Q: What chemical problem does this site on a bacterial AdoMet activation domain-containing protein pose?

A: Its loops and helices mix charged side chains with tyrosines and prolines. A binder must cover nonpolar surface without stranding charges away from water. Structures and binding effects here are computed, not measured.

Q: The target sequence is: MKPNNPGITVFNNIPLETLREFIDWTPFFMSWELRGKYPAIFNDTTVGAEALRIFDDANVILDKIIHDNSLAAKAVCGIFPANRVGDDDVELHCDSGQVMLYFLRQQSQKSPGTPNLCLADFIAPKEYGEDYIGAFAVTAGIGLEHIVRVFEADHDDYSAIMAKAIADRLAEAAAEWLHFKVRTELWGYATTETLNNQGLIDEEYQGIRPAPGYPACPDHTEKKTLFALLDVENNAGIWLTENYAMYPAAAVSGWYFAHPQSKYFPIGKIGRDQVKDYARRKGMSIEEVERWLSPNLGYEV

The starting binder, an 80-residue minibinder and the initial parent sequence, is: MKFTQEEELESLEEDFKKALNNPEGRGEAKELLEMAIDYLKLGYFKDLDELIKYLKEIFKSVGYSDDAFEAYEEYIKELK

In silico complex, binder last:
Amino acid sequence: MKPNNPGITVFNNIPLETLREFIDWTPFFMSWELRGKYPAIFNDTTVGAEALRIFDDANVILDKIIHDNSLAAKAVCGIFPANRVGDDDVELHCDSGQVMLYFLRQQSQKSPGTPNLCLADFIAPKEYGEDYIGAFAVTAGIGLEHIVRVFEADHDDYSAIMAKAIADRLAEAAAEWLHFKVRTELWGYATTETLNNQGLIDEEYQGIRPAPGYPACPDHTEKKTLFALLDVENNAGIWLTENYAMYPAAAVSGWYFAHPQSKYFPIGKIGRDQVKDYARRKGMSIEEVERWLSPNLGYEV
Amino acid sequence: MKFTQEEELESLEEDFKKALNNPEGRGEAKELLEMAIDYLKLGYFKDLDELIKYLKEIFKSVGYSDDAFEAYEEYIKELK
Repeated sequence: MKPNNPGITVFNNIPLETLREFIDWTPFFMSWELRGKYPAIFNDTTVGAEALRIFDDANVILDKIIHDNSLAAKAVCGIFPANRVGDDDVELHCDSGQVMLYFLRQQSQKSPGTPNLCLADFIAPKEYGEDYIGAFAVTAGIGLEHIVRVFEADHDDYSAIMAKAIADRLAEAAAEWLHFKVRTELWGYATTETLNNQGLIDEEYQGIRPAPGYPACPDHTEKKTLFALLDVENNAGIWLTENYAMYPAAAVSGWYFAHPQSKYFPIGKIGRDQVKDYARRKGMSIEEVERWLSPNLGYEV
Repeated sequence: MKFTQEEELESLEEDFKKALNNPEGRGEAKELLEMAIDYLKLGYFKDLDELIKYLKEIFKSVGYSDDAFEAYEEYIKELK
């Protein structure tokens, strides 16, 4: 579907009060080794009391962060003409020219009529006409180092850890907020969407935002392409380490697929033939591909 | 190349553990449940009870309580 606002959009300062409305607290508790869904977790006979105490402490710190405006949240996104090429790749067009995105296909045995999935399946091949793909990066971690340093100087390691966990939740909230903006406004394929936060958490919307390095697209080196495409360091203040980790750590990046049938899935294990083919398509050595995809190899190197 | 049934089940277990330990792994967990149902259709499990026991041990190994697993068990029954 043709986007309302093609190309790059930058958000220099996302209000933290806005992001607070998008927080999913369930993953917050997992970071503290507490398993259960918010808010029912508070009634759990094993972890409920601990979960409630941590939640209350987190909200005190979050209140201060918002009141003092001591963290900054930034984002960049873009929506680009794109088509599937070959079986497993996507070609997109931006102002600087043509960019290739490389994906992997599931190889597990499937029952008749159940396909092996690849993210490239969610982008139309060229013969079907022009399609689109999105990309994004967000952070809520700007200013976090100072907050942590102040807590550590007071020997309050608990609050320092809590501030980092809160920044992570705000970054994921920024990713949710931005995806909502993309679906309903910037791309505009879901203008009648009326989801509350629980509906967003349950992913009741059309489309997905998979991250490079996550199970559907496990190659972390594809973050290099995403960051170059969106000029992420200059536009959002996020940069990549040599191992393709994002800094500030309270950051999320990924692709947007609008296809009605798009869904998350793990690639699973891949064989030697896939590694050889992926290396050829991407222009990397087999040894380098094996290094970056080592968790997904279904064979011994 | 095609993987053995045992290799595919080990891969599924590994992917479940990753998704369940990832704060943002909810979508992958749903797809993994659908893959598990497909393996039941392929005969990798004798019946639904065997599949549920397999999944319950995975969830327990990453710290899920019996109560937390029950919600997933009901979801699996709805998919079948």

Is binding preserved, improved, or reduced with valine in place of the binder's Glu28, alanine in place of Leu42 and lysine in place of Tyr44?

A: Reduced, by prediction. Glu28 originally lies against the target's Pro215 and Tyr264, and Leu42 against its Gln109 to Ser111. Shorter side chains may not reach, but the variant's pose is too uncertain to tell. The parent stays.

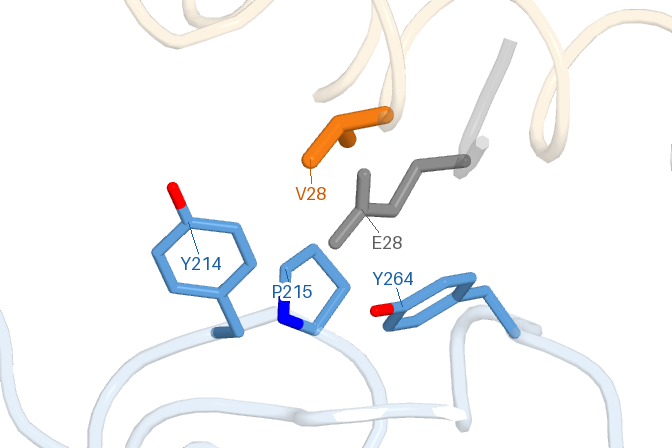
Valine in place of Glu28 near the target's Tyr214, Pro215 and Tyr264, with the old side chain gray, the new orange and target residues blue. These views use one predicted model apiece and draw its polar contacts as dashes; the discussion ignores those that don't recur across predictions.

Q: Would tyrosine in place of Glu14 and glutamate in place of Val62 be a gain or a loss?

A: A predicted gain, and both carry forward. Position 14 gives up a salt bridge to the target's Lys269 and only grazes its Pro295, while position 62 keeps its backbone hydrogen bond to the target's Arg35. The binder's Asp38 newly bonds to the target's Thr114, but the contacts offer no clear explanation.

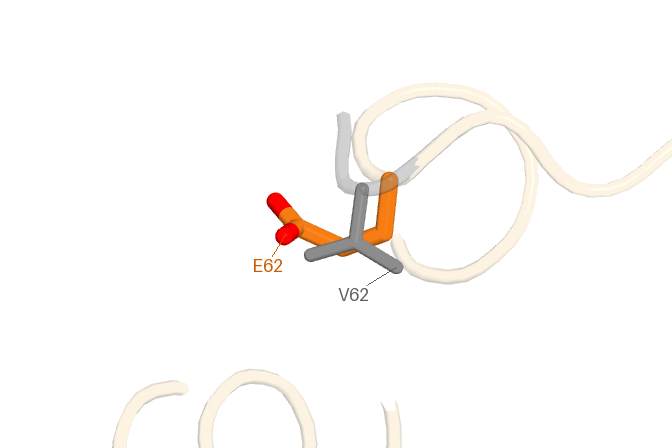
Glutamate in place of Val62, with no target residue close enough to draw.

Q: Does the variant with tyrosine in place of Pro23 and phenylalanine in place of Tyr44 lose affinity?

A: Yes, predicted affinity drops sharply, and no reliable pose emerges. In the parent, Pro23 rests on the target's Pro27, while Tyr44 only brushes its Gln109. Exchanging a rigid proline for a bulky ring may disturb the binder's loop.

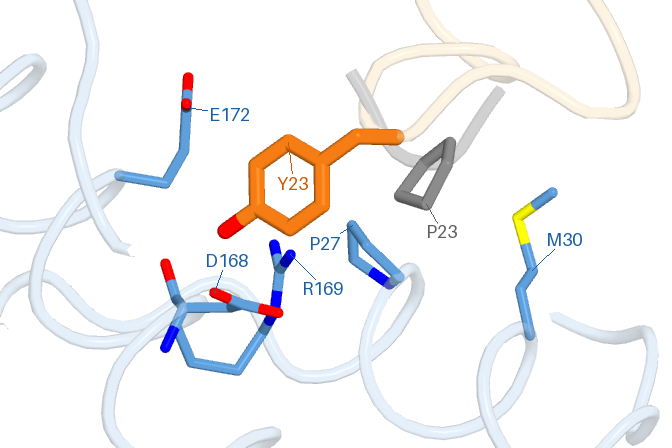
Tyrosine in place of Pro23, overlaid on the parent's pose near the target's Pro27, Met30 and Glu172.

Q: How would serine in place of Lys2 and arginine in place of Gly27 change engagement?

A: They greatly weaken modelled engagement. Ser2 loses the lysine's contact with the target's Gln107 and salt bridge to its Asp273. Arg27 pairs with the target's Glu203 but also approaches its Arg209, where like charges may repel.

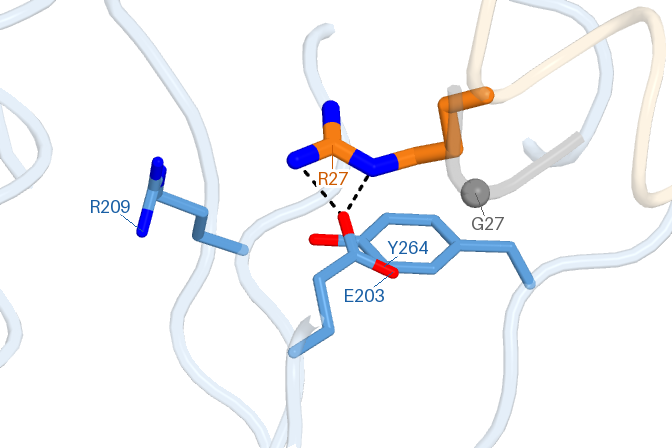
Arginine in place of Gly27 beside the target's Glu203, Arg209 and Tyr264.

Q: Is binding preserved, improved, or reduced with serine in place of Lys2, tyrosine in place of Lys30 and glutamate in place of Tyr64?

A: Much reduced, in the prediction. Glu64 adds a salt bridge to the target's Arg35, but Ser2 again loses its contacts, and Tyr30 drops the lysine's hydrogen bond to the backbone of the target's Asp202. The new charge pair apparently cannot compensate.

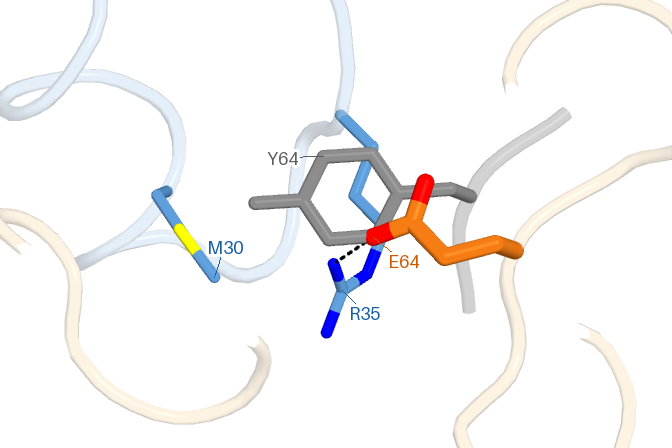
Glutamate in place of Tyr64 near the target's Met30 and Arg35.

Q: Would glycine in place of Phe3, lysine in place of Glu28 and glutamine in place of Glu34 be a gain or a loss?

A: A large predicted loss, with the pose left in doubt. Glycine removes a ring that nestles against the target's Lys269, Ile270 and Gly298, position 28 reverses charge, and glutamine cannot keep Glu34's salt bridge to the target's Lys263. Any could contribute.

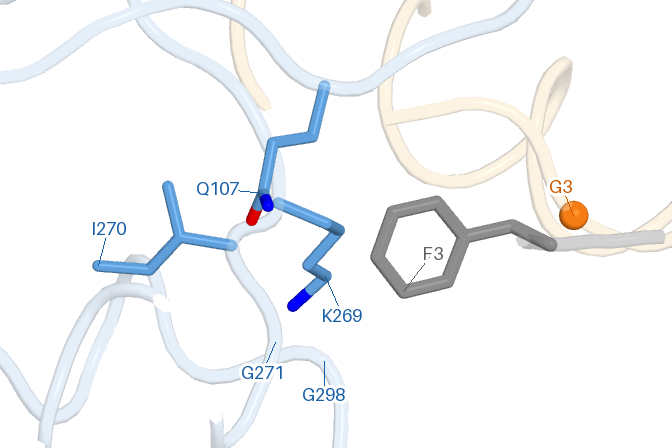
Glycine in place of Phe3, overlaid on the parent's pose near the target's Lys269, Ile270 and Gly298.

Q: Does the variant with leucine in place of Tyr14, tyrosine in place of Arg26 and proline in place of Glu62 lose affinity?

A: Yes, it is expected to lose a great deal. Arg26 pairs with the target's Asp24 and bonds to the backbone of its Ile201, whereas tyrosine merely leans on its Asp202. Losing a positive charge in this acidic patch plausibly hurts. Leu14 and Pro62 also lose touch with the target.

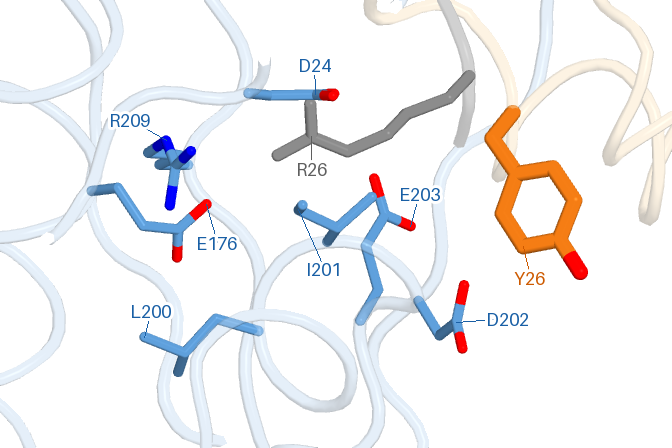
Tyrosine in place of Arg26 among the target's Asp24, Ile201, Asp202 and Glu203.

Q: How would tyrosine in place of Glu8, alanine in place of Arg26 and aspartate in place of Glu28 change engagement?

A: They weaken predicted engagement considerably. Tyr8 shifts a hydrogen bond from the backbone of the target's Gln109 to that of Gln107. Ala26 loses all the arginine's contacts, and Asp28 leaves the target's Pro215 and Tyr264, suggesting that length matters there as well as charge.

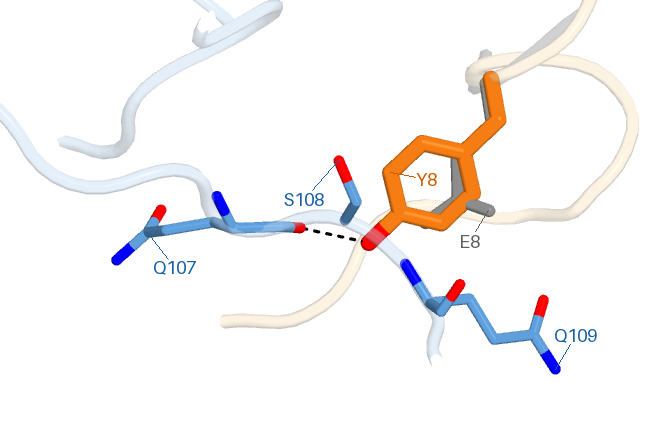
Tyrosine in place of Glu8 beside the target's Gln107, Ser108 and Gln109.

Q: Is binding preserved, improved, or reduced with asparagine in place of Ser11, tryptophan in place of Leu20 and isoleucine in place of Gly63?

A: Reduced, as modelled. Asn11 meets the target's Lys269 much as serine does, Trp20 finds no stable partner, and Ile63 bonds through its backbone to the target's Arg35. Elsewhere, the binder's Asn21 and Glu34 lose polar contacts while other contacts form, so the cause is unclear.

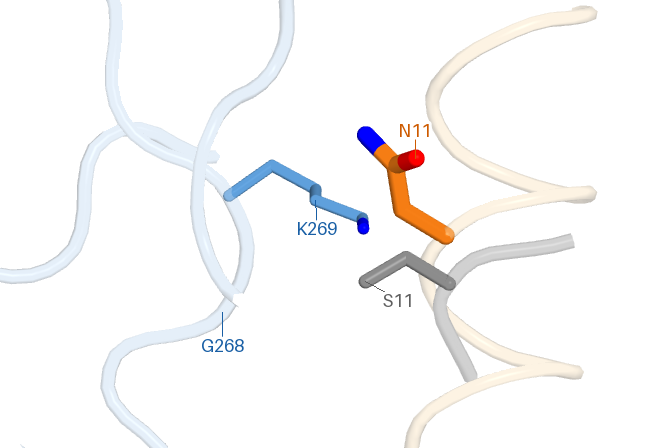
Asparagine in place of Ser11 beside the target's Gly268 and Lys269.

Q: Would arginine in place of Lys2, serine in place of Pro23 and alanine in place of Glu62 be a gain or a loss?

A: A large computed loss. All three positions keep their contacts, and only those between the binder's Asp38 and the target's Thr114 vanish, which explains little. Proline's rigidity may matter, as both replacements occur in variants predicted to be much weaker.

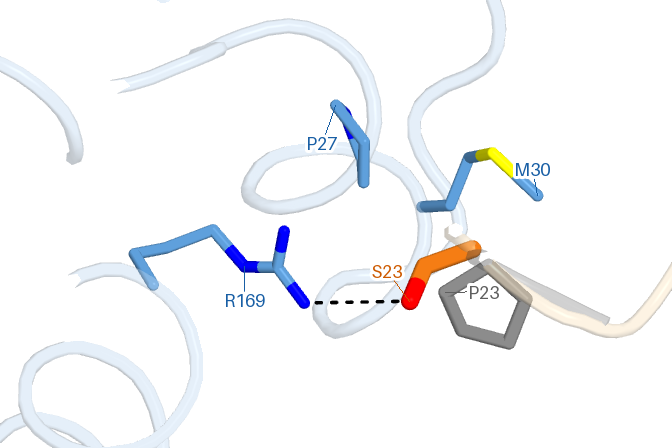
Serine in place of Pro23 near the target's Pro27, Met30 and Arg169.

Q: Does the variant with phenylalanine in place of each of Lys18, Tyr44 and Asp67 lose affinity?

A: No, it gains predicted affinity and becomes the parent sequence. Lys18 has no steady partner, whereas Phe18 settles against the target's Tyr214 and Pro215, ring surfaces that suit an aromatic side chain. Phe44 sits more closely on the target's Gln109, and Phe67 makes no lasting contact. The new nonpolar packing probably outweighs lost bonds to the target's Lys263 and Thr114.

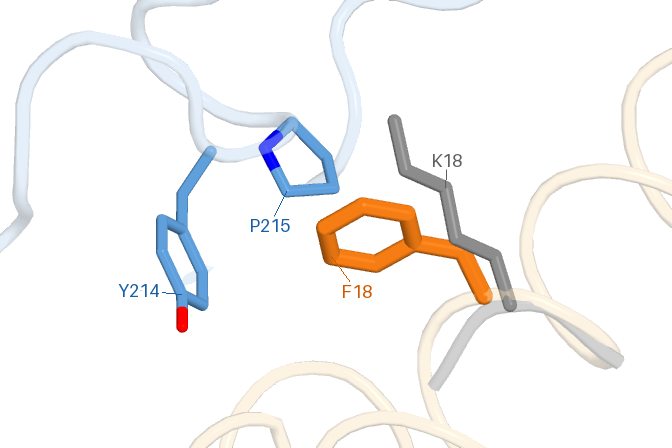
Phenylalanine in place of Lys18 beside the target's Tyr214 and Pro215.

Q: How would leucine in place of Glu8 and tyrosine in place of Asn21 change engagement?

A: They weaken it, by prediction. Glu8 hydrogen-bonds to both the backbone and side chain of the target's Gln109. Leucine's side chain can do neither and touches only the target's Ser108. Tyr21 keeps a bond to the target's Arg35 and adds packing, so position 8 seems the likelier cause.

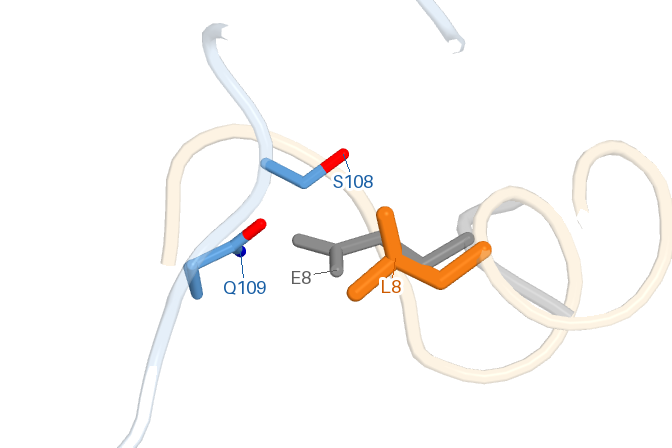
Leucine in place of Glu8 beside the target's Ser108 and Gln109.

Q: Is binding preserved, improved, or reduced with leucine in place of Met1, glutamine in place of Ser11 and glycine in place of Glu31?

A: Improved, in the prediction, and all three are kept. Leu1 newly contacts the target's Gln109. Gln11, longer than serine or asparagine, reaches far enough to hydrogen-bond to the target's Lys269 and Pro295 backbone. Gly31 surrenders a salt bridge to the target's Lys263 and most of its packing, but may let the helix sit closer.

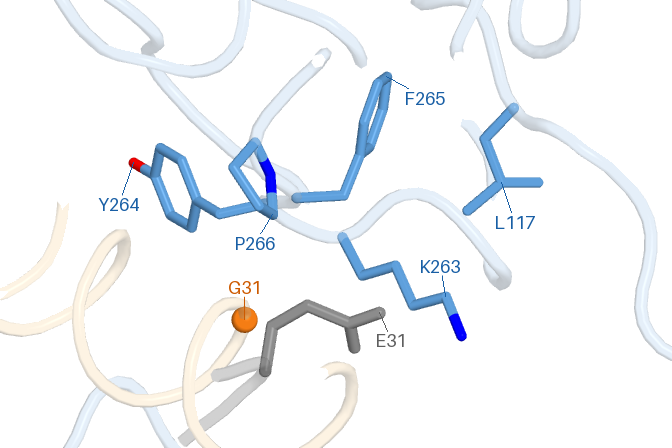
Glycine in place of Glu31 near the target's Lys263, Tyr264, Phe265 and Pro266.

Q: Would leucine in place of Ala19, serine in place of Glu24 and glutamate in place of Asp38 be a gain or a loss?

A: A predicted gain, and all three carry forward. Leu19 reaches the target's Tyr214 and Pro215, which alanine does not. Ser24 gives up a salt bridge to the target's Arg209 but removes a negative charge near its Glu172. Glu38 retains the hydrogen bonds to the target's Ser111, and the binder's Arg26 now pairs with the target's Asp202. Added packing and less repulsion may both help.

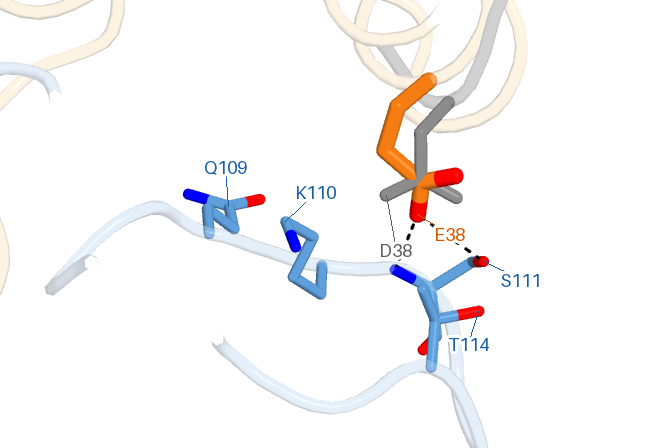
Glutamate in place of Asp38 near the target's Lys110, Ser111 and Thr114.

Q: Which design is best overall?

A: That last variant, with a confidently modelled interface and far better predicted binding than the start: LKFTQEEELEQLEYDFKFLLNNPSGRGEAKGLLEMAIEYLKLGFFKDLDELIKYLKEIFKSEGYSDFAFEAYEEYIKELK

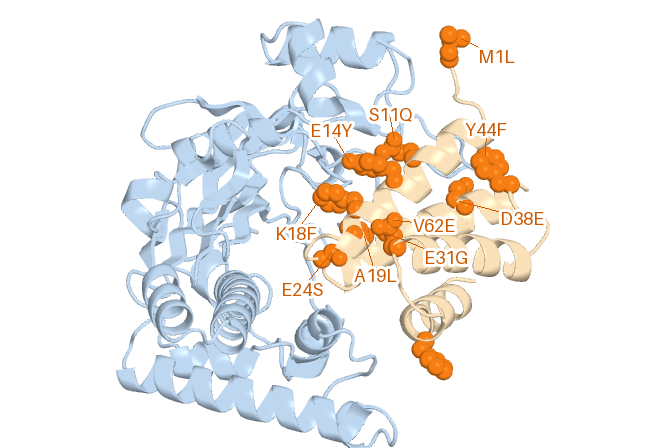
The final complex, with the target pale blue, the binder pale orange and side chains that differ from the start as orange spheres.

Q: What does this target want from a binder?

A: The predictions favor aromatic or nonpolar side chains on its ring-rich surface: the binder's Phe18 and Leu19 on the target's Tyr214 and Pro215, Leu32 and Met35 on its Pro266, and Phe3 by its Ile270.

They also favor polar side chains with enough reach: the binder's Glu8 for the target's Gln109, Gln11 for its Lys269, Arg26 for its Asp202, and Glu38 for its Ser111.

They disfavor variants that replace the binder's Pro23, Arg26 or Glu28, strip the ring from position 3, put arginine at 27 or make position 8 nonpolar. Counting salt bridges is a poor guide, since every predicted improvement gives one up. Mutations always come in groups here, so each single-position preference remains an inference.